# Reshaping a nanobody against an ABM domain protein

The starting design was a nanobody that sat with all three of its binding loops against an ABM domain-containing protein from Comamonas.

Target sequence: MVCSAHPRRPGLTEPLNLIVTLQPRAGCLPDVVSTLTTLAQASRQEAGCLRYDVAVGKELVYLFEAWTDRQALAAHEKEAHFVLGVAALNRLCESQRVEFVEWQGPG

Starting nanobody: QVQLVESGGGLVQAGGSLRLSCAVSGRTFFVQFSGWFRQAPGKEREFVAGIDWFDGKTYVADSAKGRFTISRDNAKNSVYLQMDSLKPEDTALYYCAAVRYLGGFSYDEESDYDYWGQGTQVTVSS

This is the structural model for those sequences.
Amino acid sequence: MVCSAHPRRPGLTEPLNLIVTLQPRAGCLPDVVSTLTTLAQASRQEAGCLRYDVAVGKELVYLFEAWTDRQALAAHEKEAHFVLGVAALNRLCESQRVEFVEWQGPG
Amino acid sequence: QVQLVESGGGLVQAGGSLRLSCAVSGRTFFVQFSGWFRQAPGKEREFVAGIDWFDGKTYVADSAKGRFTISRDNAKNSVYLQMDSLKPEDTALYYCAAVRYLGGFSYDEESDYDYWGQGTQVTVSS
């Protein structure tokens, strides 16, 4: 039974798909890529990880993630490799965006 | 793990200006979007303005368009609300709020915000 007239965040379906966009600080693009490559290797070993792909654009770095559910993503965020990787990215990047997405198509 | 602290509220005469500040601390890497909400006595809390931390795109409620400007300073981990041409109707407790993840998120829906400050009072006298 739903008692709230207040909407929850609409549109998040499982599996959860994320696009992360990272803007490296000047001169830090290779270090961002290296950090993400290491993070990706560890993250792909997690039971709930369906995708963890790193892409390098001209000035930005992108990370495409997919997780079975919110519990899997929450578990990922407690892992040592996540905590250490994010600390490194915070020092290496000017800004970042983390966005849940829904792939358009048959899936 | 993210704390938001508002400041800059006070008493001002109609037609005056105030600048509110929201200092963001803790795990700031996860803050993707910040918003200002306000609550007048006896009314529900309502969206005022919001800003995307990555590209700086802003959103302003119709009641505040042309009068309020939201901005951010990534180096200081701070968000600002410049309020000009203040009216008595702007009297409210103003809250800073922030969102960890953007997807499925509506910038004007308070239930979609993950972190909230304690509020700073703005009072506009006629």

Residues are numbered sequentially along each chain, without an antibody numbering scheme. Every structure and binding outcome here was computed from a model of the interface, and none was measured.

The binder's CDR1 rested F29 and F30 against a target helix, around F82 and V86. Its CDR2 offered D52 and D55 to target R97. Its CDR3 ran along the strand holding target V98 and F100, and also reached target E77 and R9. This design was the first running best.

## 1. Position 101

We begin in CDR3, with Y to K at position 101. The tyrosine lay against target V98 and F100 and hydrogen-bonded to E77, while its backbone bonded to R9.

Predicted affinity fell, and the model could not place the variant reliably. Lysine might pair with target E77, but it probably could not replace the ring's broad nonpolar surface.

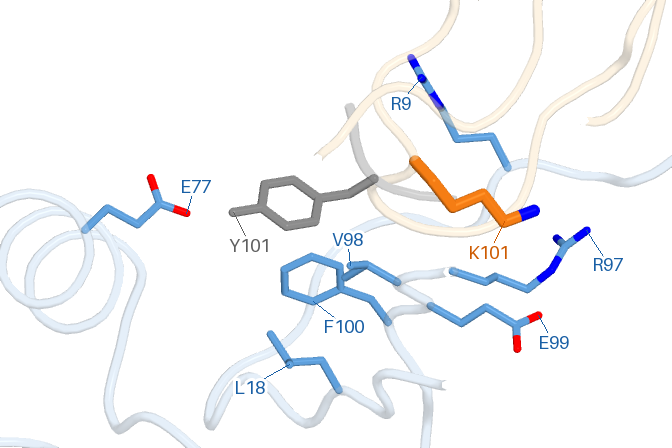
Y to K at position 101 near target E77, V98 and F100, with the old side chain gray, the new one orange and target residues blue. The close-ups each come from a single predicted structure, whose polar contacts are dashed; some don't hold up in repeat predictions, and the text doesn't count them.

## 2. Position 112

Next came D to Q at position 112, where the CDR3 aspartate touched and hydrogen-bonded to target R9.

Predicted affinity held about level, so the starting design stayed. The charge may have been dispensable, though the variant's pose was too uncertain to show why.

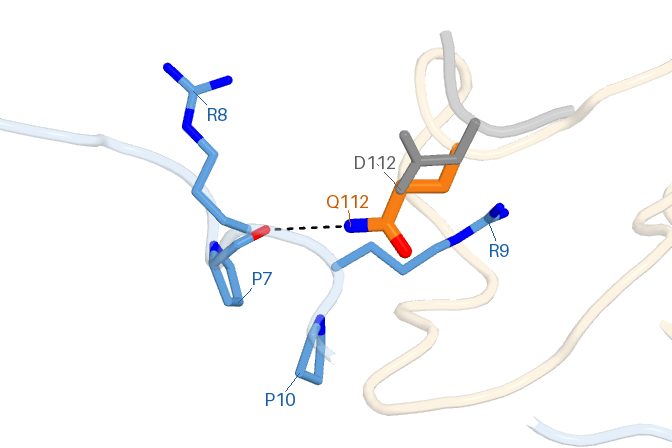
D to Q at position 112, beside target R8, R9 and P10.

## 3. Position 28

In CDR1, T to R at position 28 replaced a threonine that only grazed target Q96.

Predicted affinity rose sharply, and this became the running best. The arginine itself found no lasting partner. Elsewhere, binder Y101 gained contact with target L73 and binder L102 added a backbone bond to target F100, while binder D55 lost its salt bridge. The effect may have been indirect, since the arginine's contacts do not explain it.

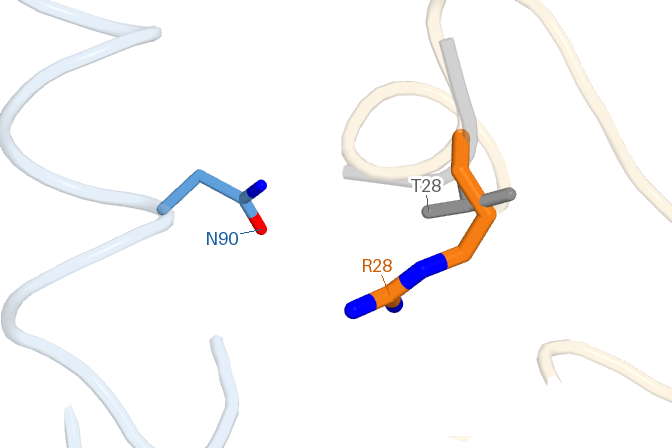
T to R at position 28, with target N90.

## 4. Position 105

F to R at position 105 changed a CDR3 ring that by now just brushed target R9.

The variant underperformed in silico. The arginine made no steady contact, the pose shifted, and binder Y101 lost touch with target L18 and L73. A positive charge near target R9 may have been unwelcome.

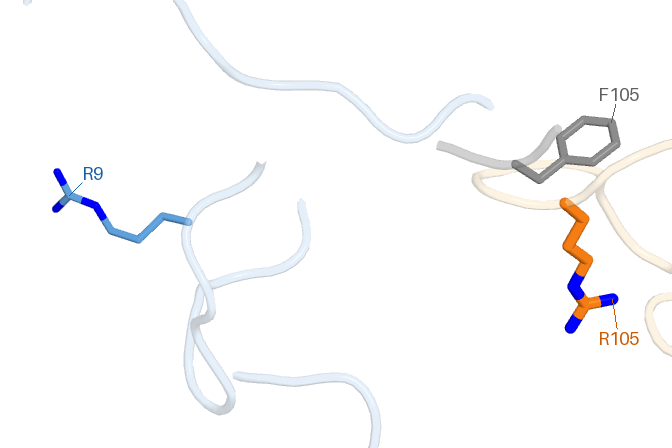
F to R at position 105, beside target R9.

## 5. Position 100

R to G at position 100 removed the CDR3 side chain that formed a salt bridge with target E77.

By the model, this variant was less likely to bind. Glycine held nothing, and although binder R27 now touched target E77, that apparently did not compensate. Glycine may also have loosened the loop.

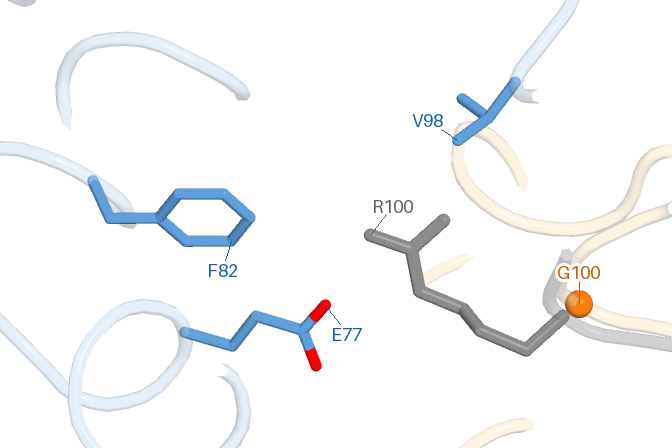
R to G at position 100, with target E77, F82 and V98.

## 6. Positions 29, 52 and 101

This variant combined F to V at position 29, D to G at position 52 and Y to R at position 101. The phenylalanine had touched target V86, L89, N90 and Q96, and the aspartate had paired with R97. The tyrosine had lain against target L18, L73, V98 and F100 and bonded to E77.

Predicted affinity decreased. The new arginine kept that packing and formed a salt bridge with target E77, but the valine only skimmed N90, the glycine lost R97, and the pose moved. No single replacement can be blamed.

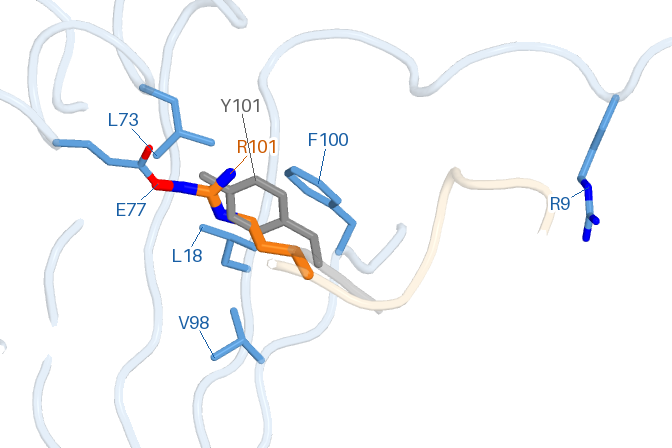
Y to R at position 101, among target L18, L73, E77, V98 and F100.

## 7. Position 102

Then came L to Q at position 102. This CDR3 leucine lay against target R97 and E99, and its backbone hydrogen-bonded to the backbones of V98 and F100.

Predicted binding was essentially unchanged, and the running best kept its leucine. Glutamine preserved all those contacts, although binder F29 lost its backbone bond to target Q96. Position 102 evidently did not require a purely nonpolar side chain.

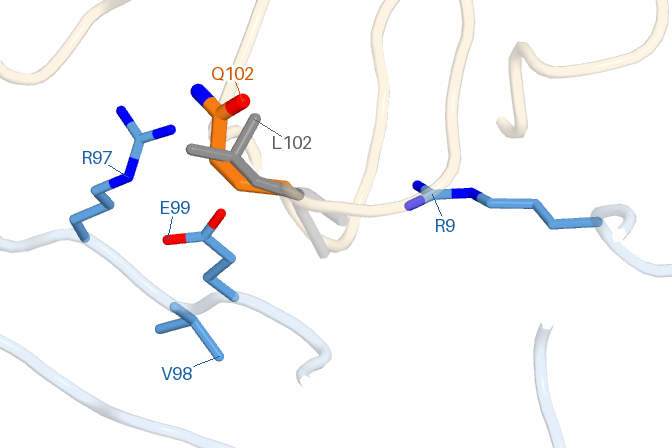
L to Q at position 102, with target R97, V98 and E99.

## 8. Position 102

L to F at position 102 put a ring where leucine had rested on target R97 and E99.

This was predicted to diminish binding greatly, and no dependable pose emerged. A rigid ring may have fitted poorly where the two backbones ran close together.

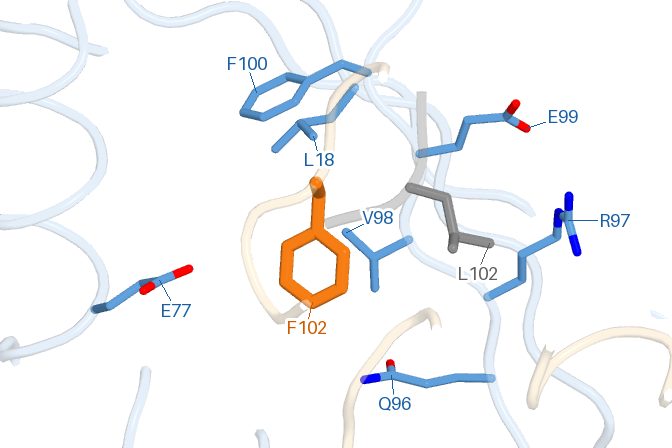
L to F at position 102, laid onto the earlier design's pose near target R97, V98, E99 and F100.

## 9. Positions 55, 99 and 110

Here the replacements were D to S at position 55, V to D at position 99 and E to Y at position 110. Binder D55 and V99 lightly touched target R97 and R9, respectively, and binder E110 had no regular partner.

Predicted affinity fell steeply, and the model found no convincing placement. Such light contacts do not explain the loss. A charge at binder position 99 might have disturbed the base of CDR3, but it was never tested alone.

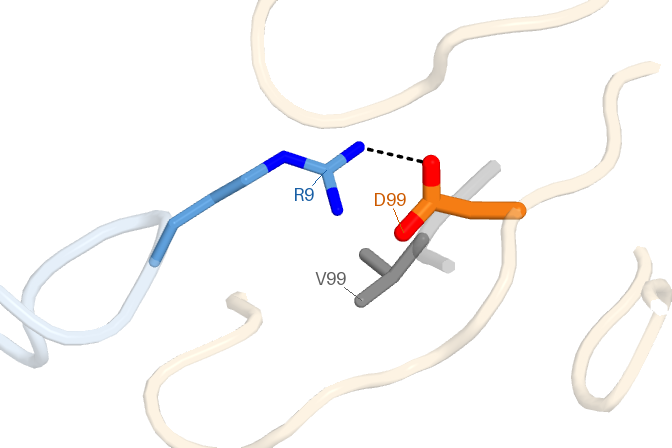
V to D at position 99, with target R9.

## 10. Positions 30, 102 and 103

This variant carried F to H at position 30, L to D at position 102 and G to R at position 103. The phenylalanine had touched target E77 and F82, and the leucine R97 and E99. The glycine had passed close to target R9, L12, E99 and F100.

The model judged it far less likely to bind and left its pose unresolved. Aspartate near target E99 could have been repelled, or arginine crowded in glycine's place, but the effects cannot be separated.

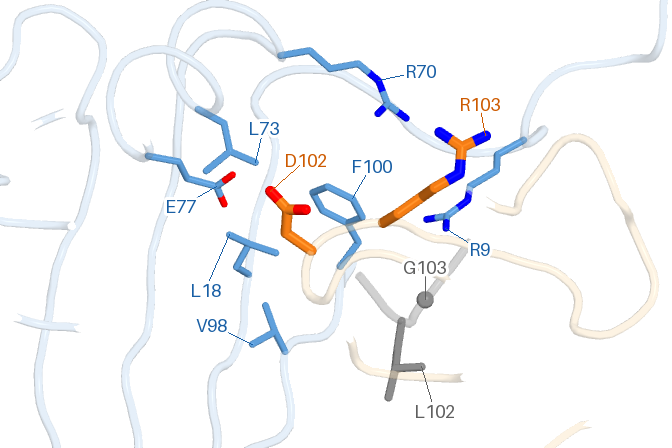
L to D at position 102 and G to R at position 103, laid onto the earlier design's pose near target R9, V98 and F100.

## 11. Position 102

With L to Y at position 102, a ring bearing a hydroxyl replaced the leucine beside target R97 and E99.

Predicted affinity decreased markedly. Tyrosine still touched both residues, but the pose shifted and the backbone bond to target F100 disappeared. Together with phenylalanine, this suggests that aromatic bulk disturbed the backbone pairing.

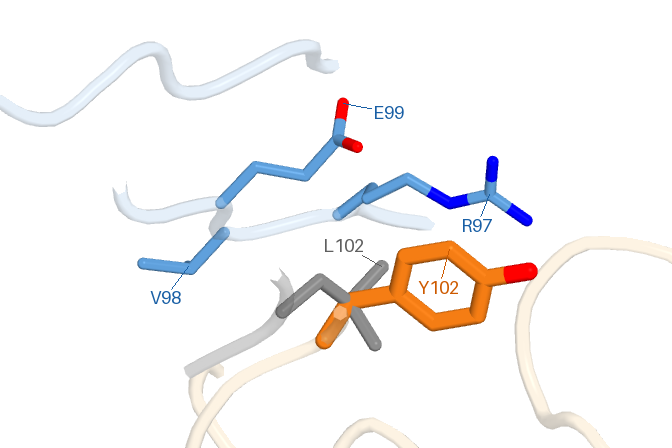
L to Y at position 102, with target R97, V98 and E99.

## 12. Position 111

S to G at position 111 removed a small CDR3 side chain that touched target H6.

The variant performed about equally in silico and was not kept. The contact vanished, so it had probably contributed little.

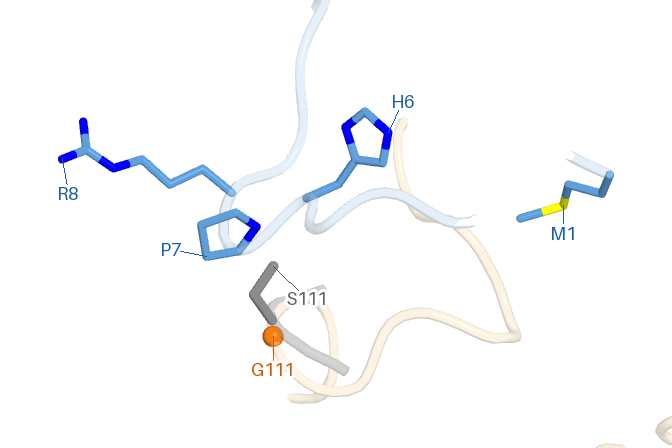
S to G at position 111, near target H6, P7 and R8.

## 13. Position 102

L to A at position 102 trimmed the side chain lying on target R97 and E99 to a methyl group.

Predicted affinity fell heavily, and the placement became uncertain. Alanine was probably too short to cover those neighbors. With glutamine tolerated and rings disfavored, the position seemed to need a medium-sized, flexible side chain.

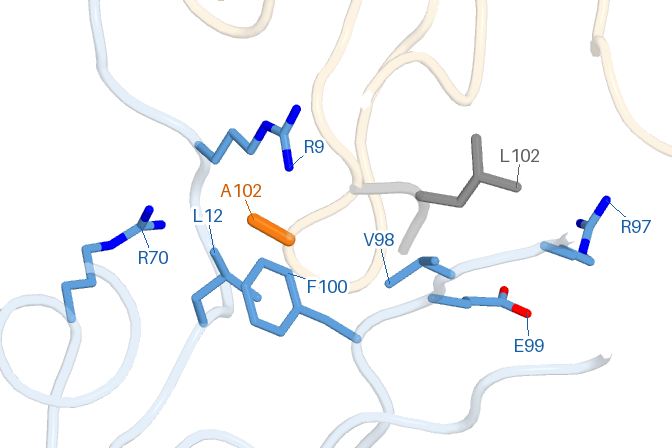
L to A at position 102, laid onto the earlier design's pose near target R97, V98, E99 and F100.

## 14. Position 101

Y to E at position 101 exchanged the ring that touched target L18, L73, V98 and F100 and bonded to E77.

The variant underperformed badly in silico, with no trustworthy pose. Like lysine, glutamate gave up the ring, and it presumably also brought a negative charge toward target E77.

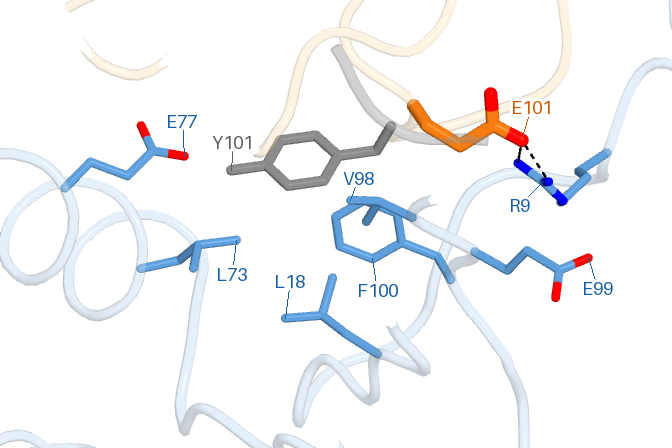
Y to E at position 101, among target L18, L73, E77, V98 and F100.

## 15. Position 104

G to F at position 104 added a ring to CDR3, where glycine had made only glancing contact with target R9 and P10.

This was predicted to boost binding greatly, and it joined R28 in the running best. The phenylalanine settled against target G11, L12, F100, V101 and E102. It probably buried a largely nonpolar patch that glycine could not fill.

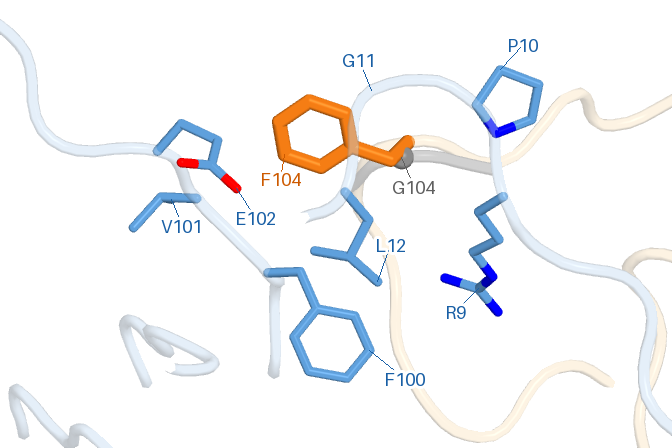
G to F at position 104, with target G11, L12, F100, V101 and E102.

## 16. Position 29

Back in CDR1, F to L at position 29 replaced a ring then touching target V86, N90 and Q96.

Predicted affinity hardly moved, and the running best stood. Leucine contacted target L89, N90, S95 and Q96, while binder F30 picked up V86 and binder R28 bonded to the backbone of C93 and E94. The loop seemed able to rearrange around a smaller nonpolar residue.

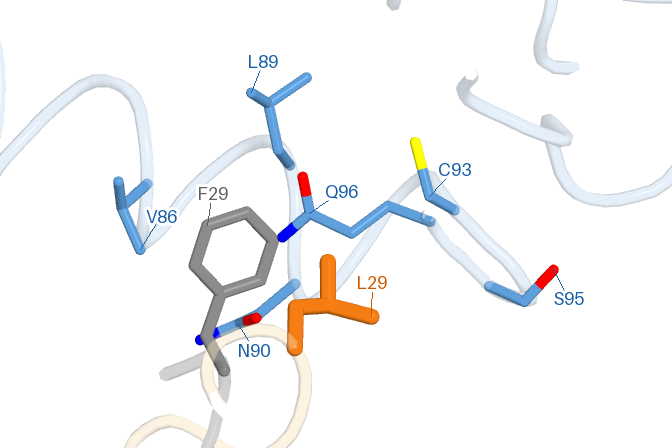
F to L at position 29, with target V86, L89, N90, S95 and Q96.

## 17. Positions 29, 101 and 102

This variant joined F to K at position 29, Y to F at position 101 and L to F at position 102. The original residues had lain, respectively, near target V86 and Q96, against V98 and F100 with a bond to E77, and on R97 and E99.

It was much less likely to bind, by the model, and had no reliable pose. Phenylalanine at 102 had already been very costly alone, so we learn little about the lysine or the lost hydroxyl.

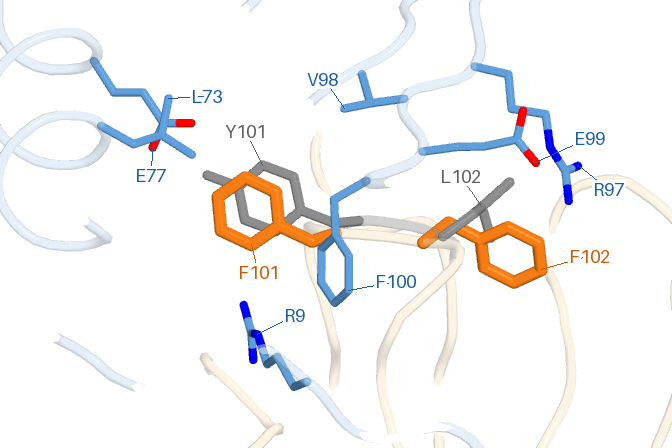
Y to F at position 101 and L to F at position 102, near target E77, R97, V98, E99 and F100.

## 18. Positions 29, 32 and 34

In CDR1, F to Y at position 29 came with Q to N at position 32 and S to T at position 34. The phenylalanine had touched target V86, N90 and Q96. The glutamine had contacted target R97 and V98, bonding to the latter's backbone, and the serine had no consistent contact.

Predicted affinity increased, and all three were carried forward. Tyrosine lay against target F82, V86, Q96 and V98, with a backbone bond to Q96. Asparagine kept the bond to target V98 and added one to Q96, while threonine stayed uninvolved. Binder V31 also bonded to Q96 through its backbone, and binder D55 regained its salt bridge with R97. A closer fit along the strand is plausible, but the credit belongs to the group.

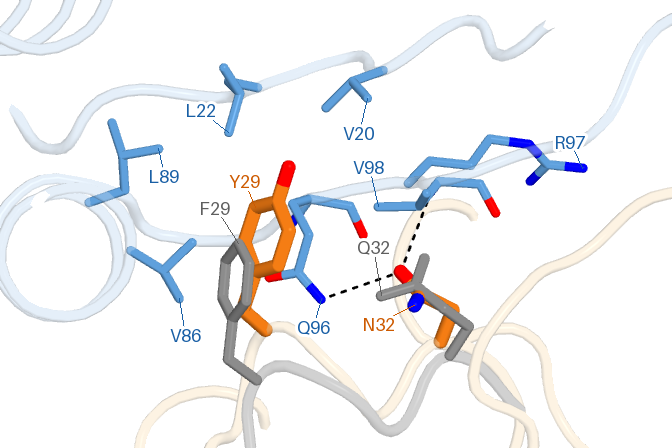
F to Y at position 29 and Q to N at position 32, with target V86, Q96, R97 and V98.

## The best design and what the target favors

That last variant was the overall best, carrying R28, Y29, N32, T34 and F104. Its predicted affinity was far above the start's, and its interface was modelled with confidence.

Final nanobody: QVQLVESGGGLVQAGGSLRLSCAVSGRRYFVNFTGWFRQAPGKEREFVAGIDWFDGKTYVADSAKGRFTISRDNAKNSVYLQMDSLKPEDTALYYCAAVRYLGFFSYDEESDYDYWGQGTQVTVSS

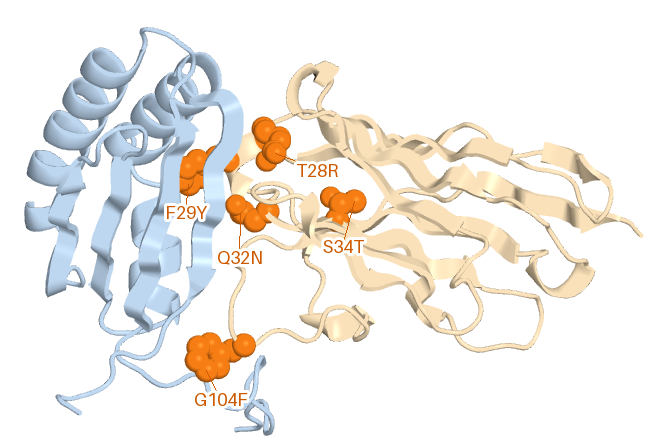
The final complex, with the target pale blue, the binder pale orange and side chains that differ from the start as orange spheres.

The predictions favor a binder that follows the target strand from Q96 to F100, with backbone hydrogen bonds flanked by nonpolar packing. In CDR3, they favor arginine at 100 for target E77, tyrosine at 101 for the patch around target V98, leucine or glutamine at 102, and phenylalanine at 104 beside target L12 and V101.

In CDR1, they favor a sizeable, uncharged residue at 29 near target V86 and an amide at 32 for the strand, along with arginine at 28 for reasons that remained unclear. Binder F30 on target F82, and binder D52, F54 and D55 around target R97, completed the core of the modelled interface, though none was tested alone.

The predictions argue against glycine at binder position 100, lysine or glutamate at 101, an aromatic ring or alanine at 102, and arginine at 105.